Researcher: The target is a DUF4853 domain-containing protein from Pseudonocardiaceae, possibly just one domain: MSYSRSAWSALLSLTVLLVASCGTEPGMHTTITVEQAEQRVEEYFRHALAVLPAQARPEISLIHTVECDDPTDNGPKGRKIASVNYQIHNLPRDEYPEYVADLEHWWLDHNFRVLDDERPTYESIWVENNDDGFRMRIQANDVGGLYLIATSPCVWQNGTPEPE

The starting minibinder has 68 residues: MSEKEKKVYKFVLDVFENGEELVELYEELKEEYKKTGEIKDMKEVYKENGITEFQRIYMIVFISLLKQ

Where does it sit?

Modeller: Across the target's strands. Binder helix 1 meets the target's Leu62, Asn85, Gln139, Asn141, Tyr147 and Ile149, while helix 4 covers Leu62, His64, Val66, Asn85, Trp126, Arg135 and Arg137. All structures and outcomes here are computed predictions, with no binding measured.

Researcher: The first trial combines Val8Ile and Asp14Ile in helix 1. Val8 rests against target Leu62, and Asp14 has a backbone hydrogen bond to target Asn141. Gain or loss?

Modeller: Seemingly a large loss in predicted binding. No reliable pose emerges, so the contacts cannot say which substitution is responsible.

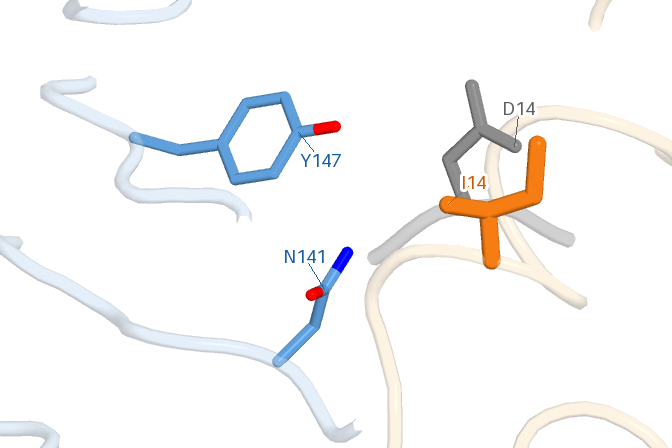
Asp14Ile near target Asn141 and Tyr147, with the old side chain gray, the new one orange and target residues blue. Each close-up shows one of several predicted models, with close polar atoms joined by dashes; the description keeps to bonds found in a majority of the models.

Researcher: Binder Val15 contacts target Gln139 and Tyr147, and binder Val61 contacts His64 and Val66. Do Val15Leu and Val61Ile make association less stable?

Modeller: Yes, much less, as modelled. Leu15 also reaches target Ile149, but binder Phe11 loses it, Ile61 loses Val66, and binder Tyr58 loses Leu62. The extra bulk may displace neighbouring packing.

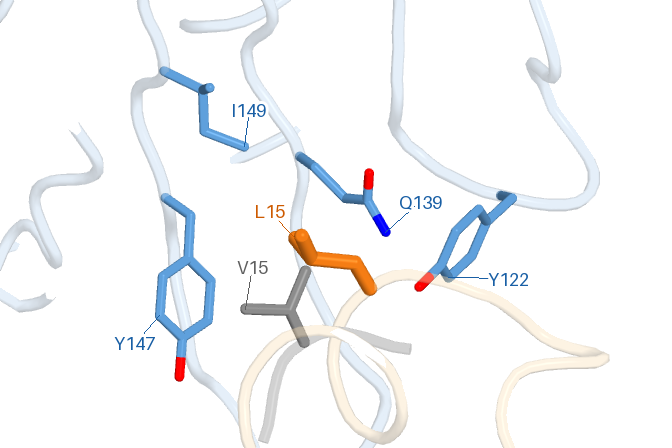
Val15Leu with target Gln139, Tyr147 and Ile149.

Researcher: How would binding shift with Val8Leu, beside target Leu62, and Met42Gln, in helix 3 without steady target contact?

Modeller: It is predicted to strengthen, and both carry into the running best. Leu8 only grazes Leu62 and Gln42 makes no lasting contact, so contacts don't explain it. Leucine's greater helix preference might contribute.

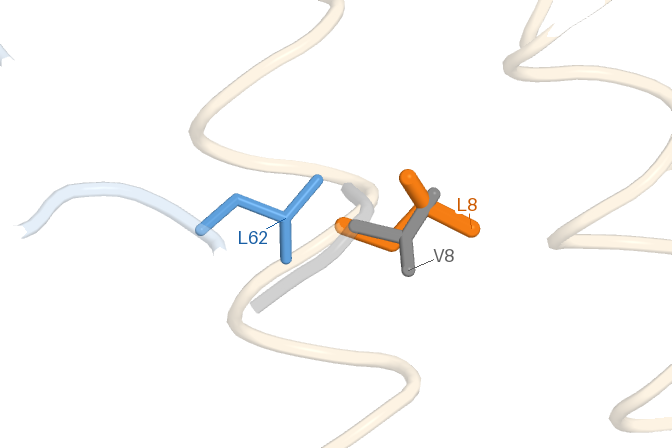
Val8Leu beside target Leu62.

Researcher: Classify Leu8Tyr, at that light Leu62 contact, with Lys40Gly, in a loop without steady target contact.

Modeller: Strongly detrimental to predicted affinity, leaving no dependable pose. Tyrosine may be too bulky, or glycine may loosen the loop.

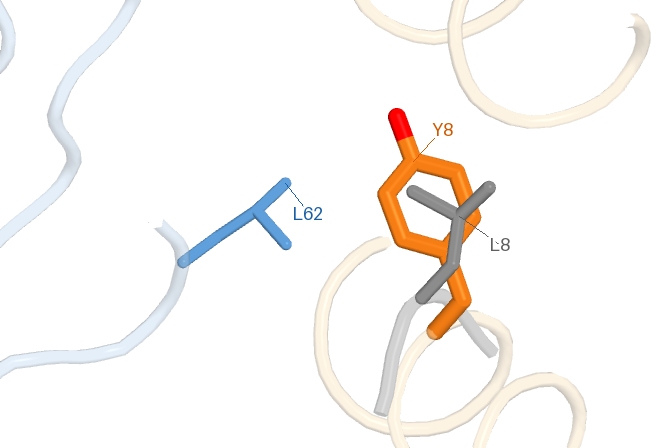
Leu8Tyr beside target Leu62.

Researcher: Is Lys40Val with Ile60Val a gain or a loss? Lys40 has no regular partner, and helix 4's Ile60 brushes target Val66 and Glu67.

Modeller: Apparently a heavy loss, with the modelled placement uncertain. Those sparse contacts explain little, though valine shortens the reach from position 60.

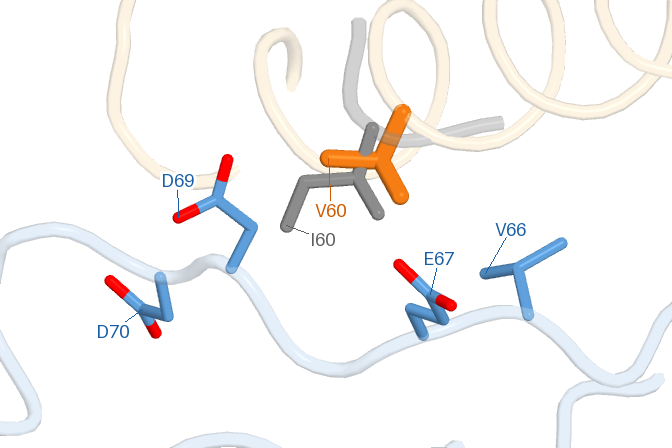
Ile60Val near target Val66 and Glu67.

Researcher: Binder loop residue Glu17 lies against target Tyr122, near the like-charged Asp142. Does Glu17Pro, with the non-contacting Gln42Met reversion, destabilize association?

Modeller: No, predicted stability is about the same, and neither is kept. Pro17 still leans on Tyr122, suggesting that packing can serve here without a charge.

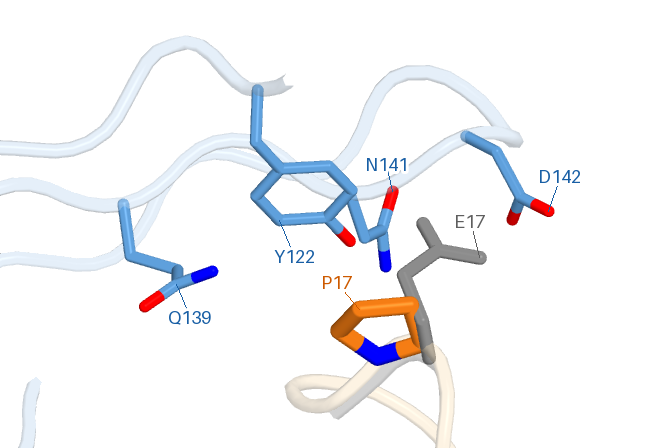
Glu17Pro near target Tyr122 and Asp142.

Researcher: How would Val15Thr and Phe54Tyr shift binding? Val15 touches target Gln139 and Tyr147, while helix 4's Phe54 touches Trp126, Arg137 and Ile149.

Modeller: It is expected to weaken greatly. Thr15 keeps only Gln139, Tyr54 keeps only Arg137, and binder Tyr58 loses its hydrogen bond to target Asn85. Each substitution adds a hydroxyl, which may suit this largely nonpolar packing poorly.

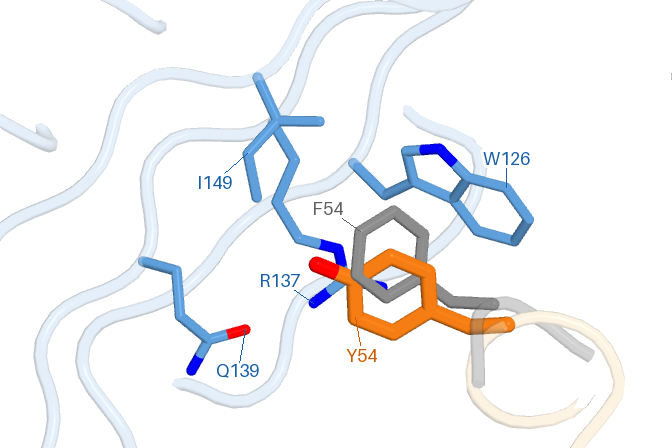
Phe54Tyr with target Trp126, Arg137 and Ile149.

Researcher: Classify Arg56Leu with Lys67Leu, both in helix 4 and neither steadily touching the target.

Modeller: Severely detrimental in the prediction, with no credible pose. Contacts offer no explanation, but trading positive charges for hydrophobic groups could disturb the binder's fold or its attraction to acidic target residues.

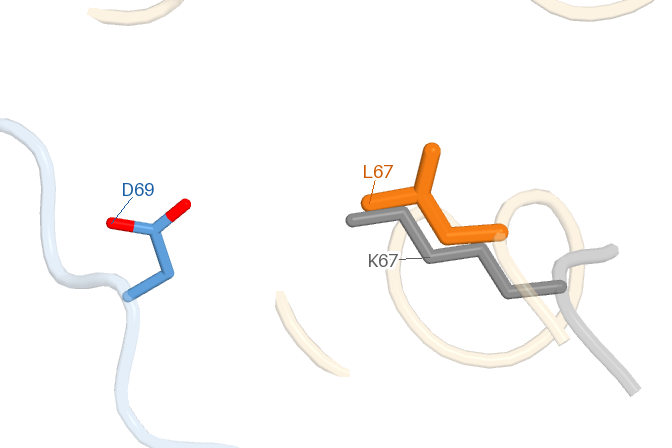
Lys67Leu near target Asp69.

Researcher: Asp14Met changes the residue whose backbone bonds to target Asn141, and Lys40Met changes the non-contacting loop lysine. Gain or loss?

Modeller: A large predicted loss, without a settled pose. Methionine could still make that backbone bond, so the cause may be the loss of either charged side chain.

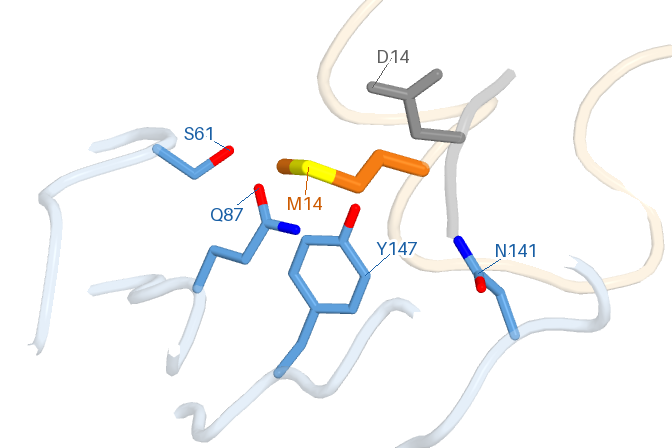
Asp14Met, laid onto the earlier design's pose, near target Asn141 and Tyr147.

Researcher: Binder Phe11 sits against target Ser61, Leu62 and Asn85, while helix 3's Tyr46 has no steady target contact. Do Phe11His and Tyr46Arg destabilize association?

Modeller: Yes, sharply, in the model, and the pose becomes unreliable. Histidine is smaller and more polar, perhaps a poor partner for Leu62. Removing Tyr46 might also upset the binder's own packing.

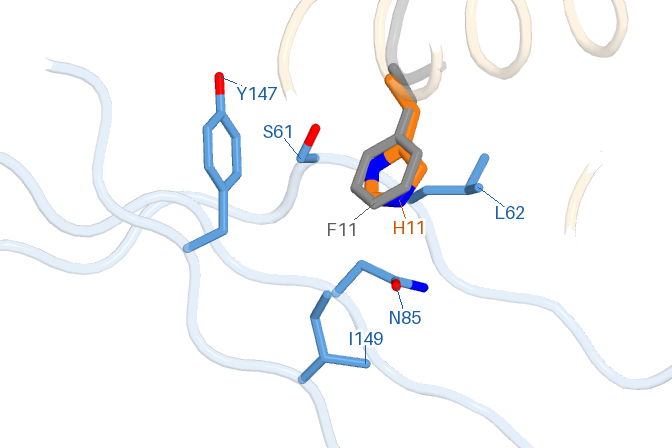
Phe11His, laid onto the earlier design's pose, near target Ser61, Leu62 and Asn85.

Researcher: What shift follows Asp41Lys and Phe54Leu? Loop residue Asp41 skims target Thr72, and Phe54 lies on Trp126, Arg137 and Ile149.

Modeller: Predicted binding weakens drastically, with no trustworthy placement. Leucine lacks a flat ring to lay against tryptophan and arginine, though the charge reversal could matter too.

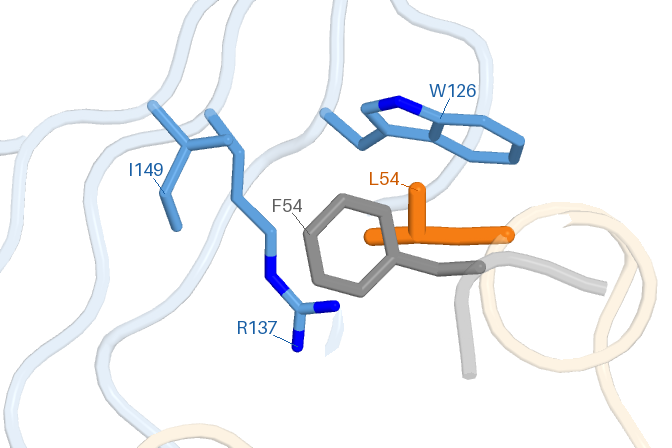
Phe54Leu with target Trp126, Arg137 and Ile149.

Researcher: Classify Lys7Ala with Val15Glu. Lys7 grazes target Leu62, and Val15 nestles against Gln139 and Tyr147.

Modeller: Highly detrimental to computed affinity, and no clear pose remains. Partly burying a charge where valine sat is a plausible cost.

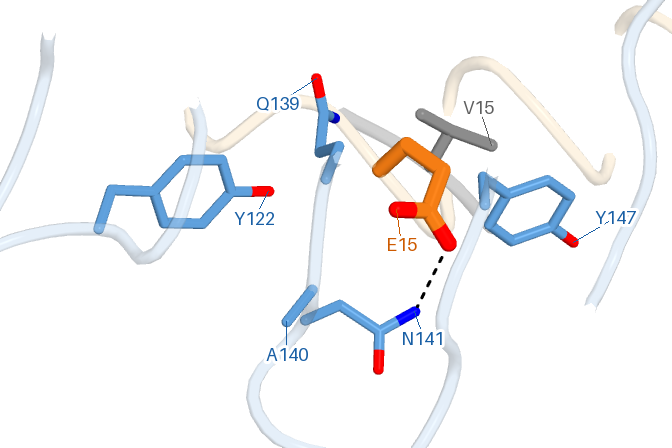
Val15Glu near target Gln139 and Tyr147.

Researcher: Is Leu8Gly, at the slight contact with target Leu62, plus the non-contacting Lys40Glu a gain or a loss?

Modeller: Seemingly a major loss, with the predicted pose unresolved. Glycine may destabilize helix 1. Every Lys40 replacement so far accompanies a steep drop, although none is tested alone.

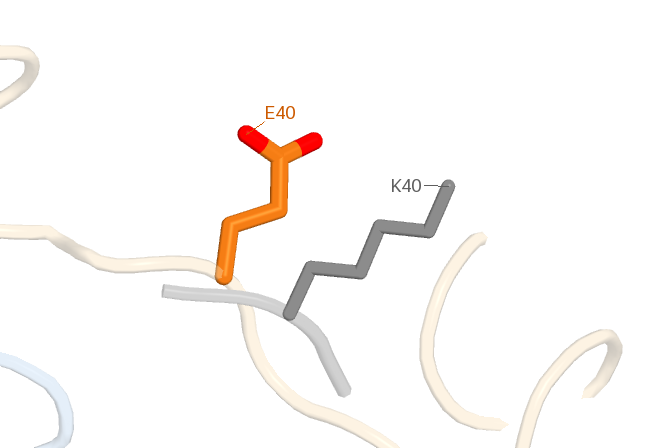
Lys40Glu, with no target residue close enough to draw.

Researcher: Do Lys7Met and Asp41Gln make association less stable? The originals just brush target Leu62 and Thr72, respectively.

Modeller: Yes, far less stable by prediction. Met7 lightly touches Ser61 and Leu62, and Gln41 skims Pro71 and Thr72. Elsewhere, binder Glu53 loses its salt bridge to target Arg135, which may outweigh such faint additions.

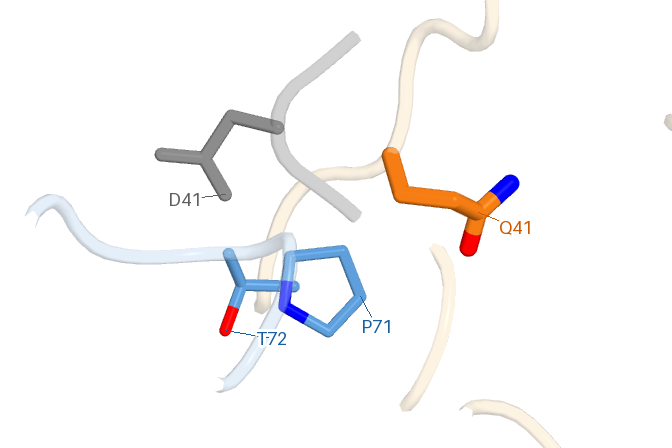
Asp41Gln near target Pro71 and Thr72.

Researcher: Glu53, in helix 4, makes that bridge and also touches target Trp126. How would Glu53Phe shift binding, together with the non-contacting loop substitution Ile39Val?

Modeller: It would likely weaken greatly, and no convincing pose is predicted. Phenylalanine cannot pair with Arg135's charge, which seems the likelier cause.

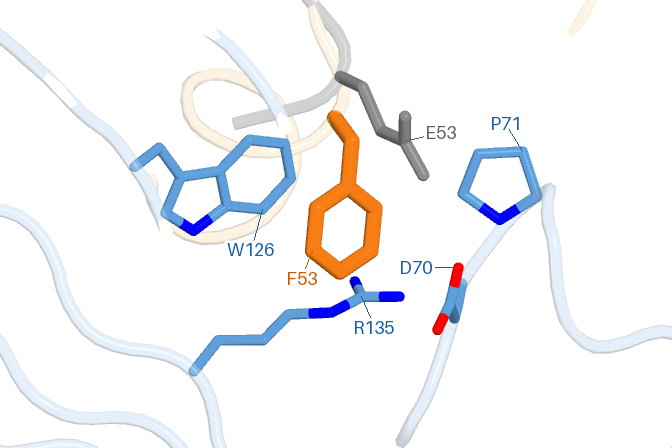
Glu53Phe near target Trp126 and Arg135.

Researcher: Classify Met59Phe with Ile60Met. Met59 has no steady target contact, and Ile60 grazes target Val66 and Glu67.

Modeller: Enhancing for predicted affinity, so both join the running best. Met60 packs against target Cys68, and binder Lys43 now meets target Pro71. Methionine's flexible length may help reach this loop. Phe59 makes no lasting target contact but could help within the binder, so the credit cannot be divided.

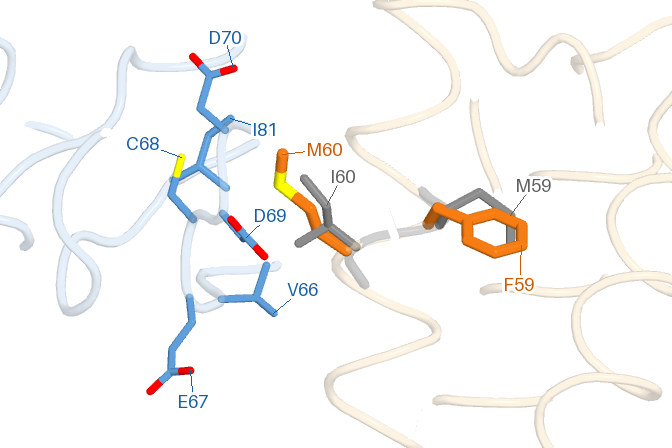
Ile60Met and Met59Phe near target Val66, Glu67 and Cys68.

Researcher: Glu17 now both packs against and hydrogen bonds to target Tyr122, and Phe54 touches Trp126 and Arg137. Are Glu17Asp and Phe54Met a gain or a loss?

Modeller: A large predicted loss, with no secure pose. Aspartate may lack the packing surface that glutamate and proline offer, and methionine gives up the aromatic ring.

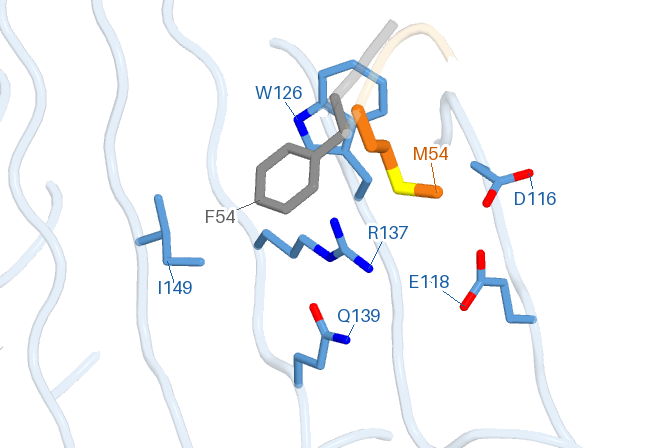
Phe54Met with target Trp126 and Arg137.

Researcher: In helix 4, Ile57 lightly touches target His64, Ile81, Trp126 and Thr151, and Ser64 rests on Val66. Do Ile57Lys and Ser64Met destabilize association?

Modeller: Yes, severely, as computed, leaving the placement doubtful. Lysine may bury a charge, or methionine may crowd Val66.

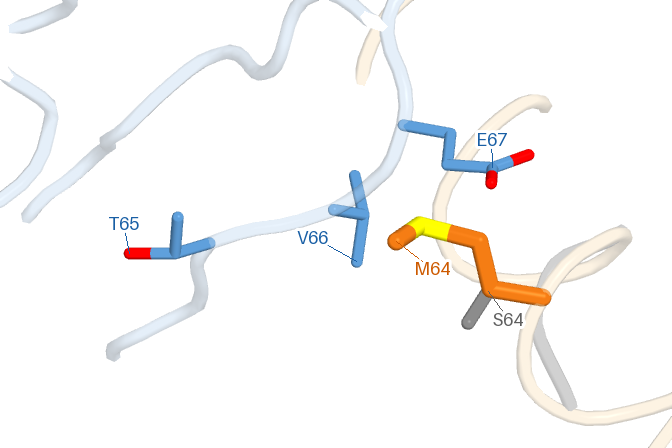
Ser64Met, laid onto the earlier design's pose, beside target Val66.

Researcher: Asp14 now hydrogen bonds to target Tyr147 as well as Asn141. Tyr58 packs against target Leu62 and Asn85, hydrogen bonding to the latter. How would Asp14Met and Tyr58Phe shift binding?

Modeller: It is expected to weaken greatly, with no reliable pose. Both remove side-chain oxygens, so lost hydrogen bonds are a reasonable explanation.

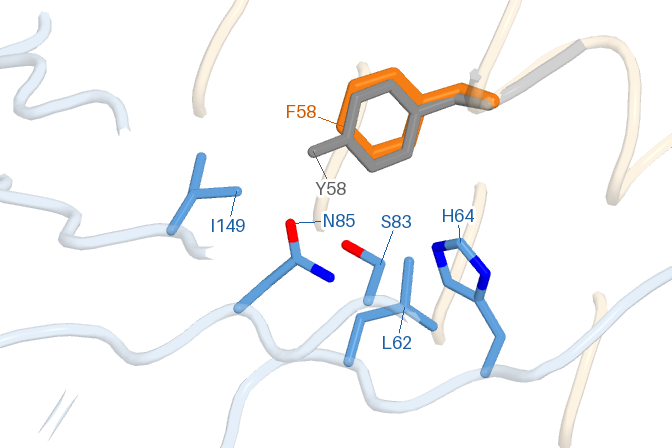
Tyr58Phe, laid onto the earlier design's pose, near target Leu62 and Asn85.

Researcher: Which design is best overall?

Modeller: The one carrying Val8Leu, Met42Gln, Met59Phe and Ile60Met. It is predicted to bind far better than the start, with a confidently modelled interface: MSEKEKKLYKFVLDVFENGEELVELYEELKEEYKKTGEIKDQKEVYKENGITEFQRIYFMVFISLLKQ

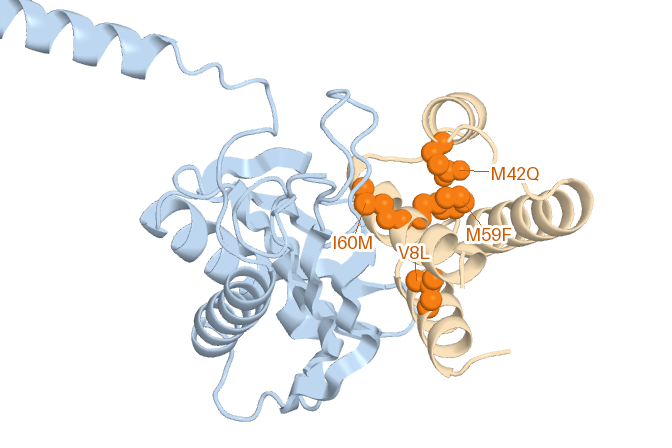
The whole final complex, with the target pale blue, the binder pale orange and side chains that differ from the start as orange spheres.

Researcher: What does this target want from a binder?

Modeller: The predictions favor aromatic rings over its strands: binder Phe11 and Tyr58 against target Leu62 and Asn85, and Phe54 against Trp126 and Arg137. They favor compact side chains nearby, with binder Val15 at target Tyr147, and Val61 and Ser64 at Val66. Longer Met60 reaches target Cys68, and Lys43 meets Pro71.

The favored polar pairings are binder Glu53 with target Arg135, Asp14 with Tyr147, and Tyr58's hydroxyl with Asn85. Binder position 17 seems to need packing against target Tyr122, from glutamate or proline.

Because substitutions come in pairs, individual lessons remain inferences. Still, the predictions argue against enlarging the compact residues, adding polarity to nonpolar contacts, breaking those polar pairings, or assuming that binder residues with little target contact, such as Lys40 and Asp41, are free to change.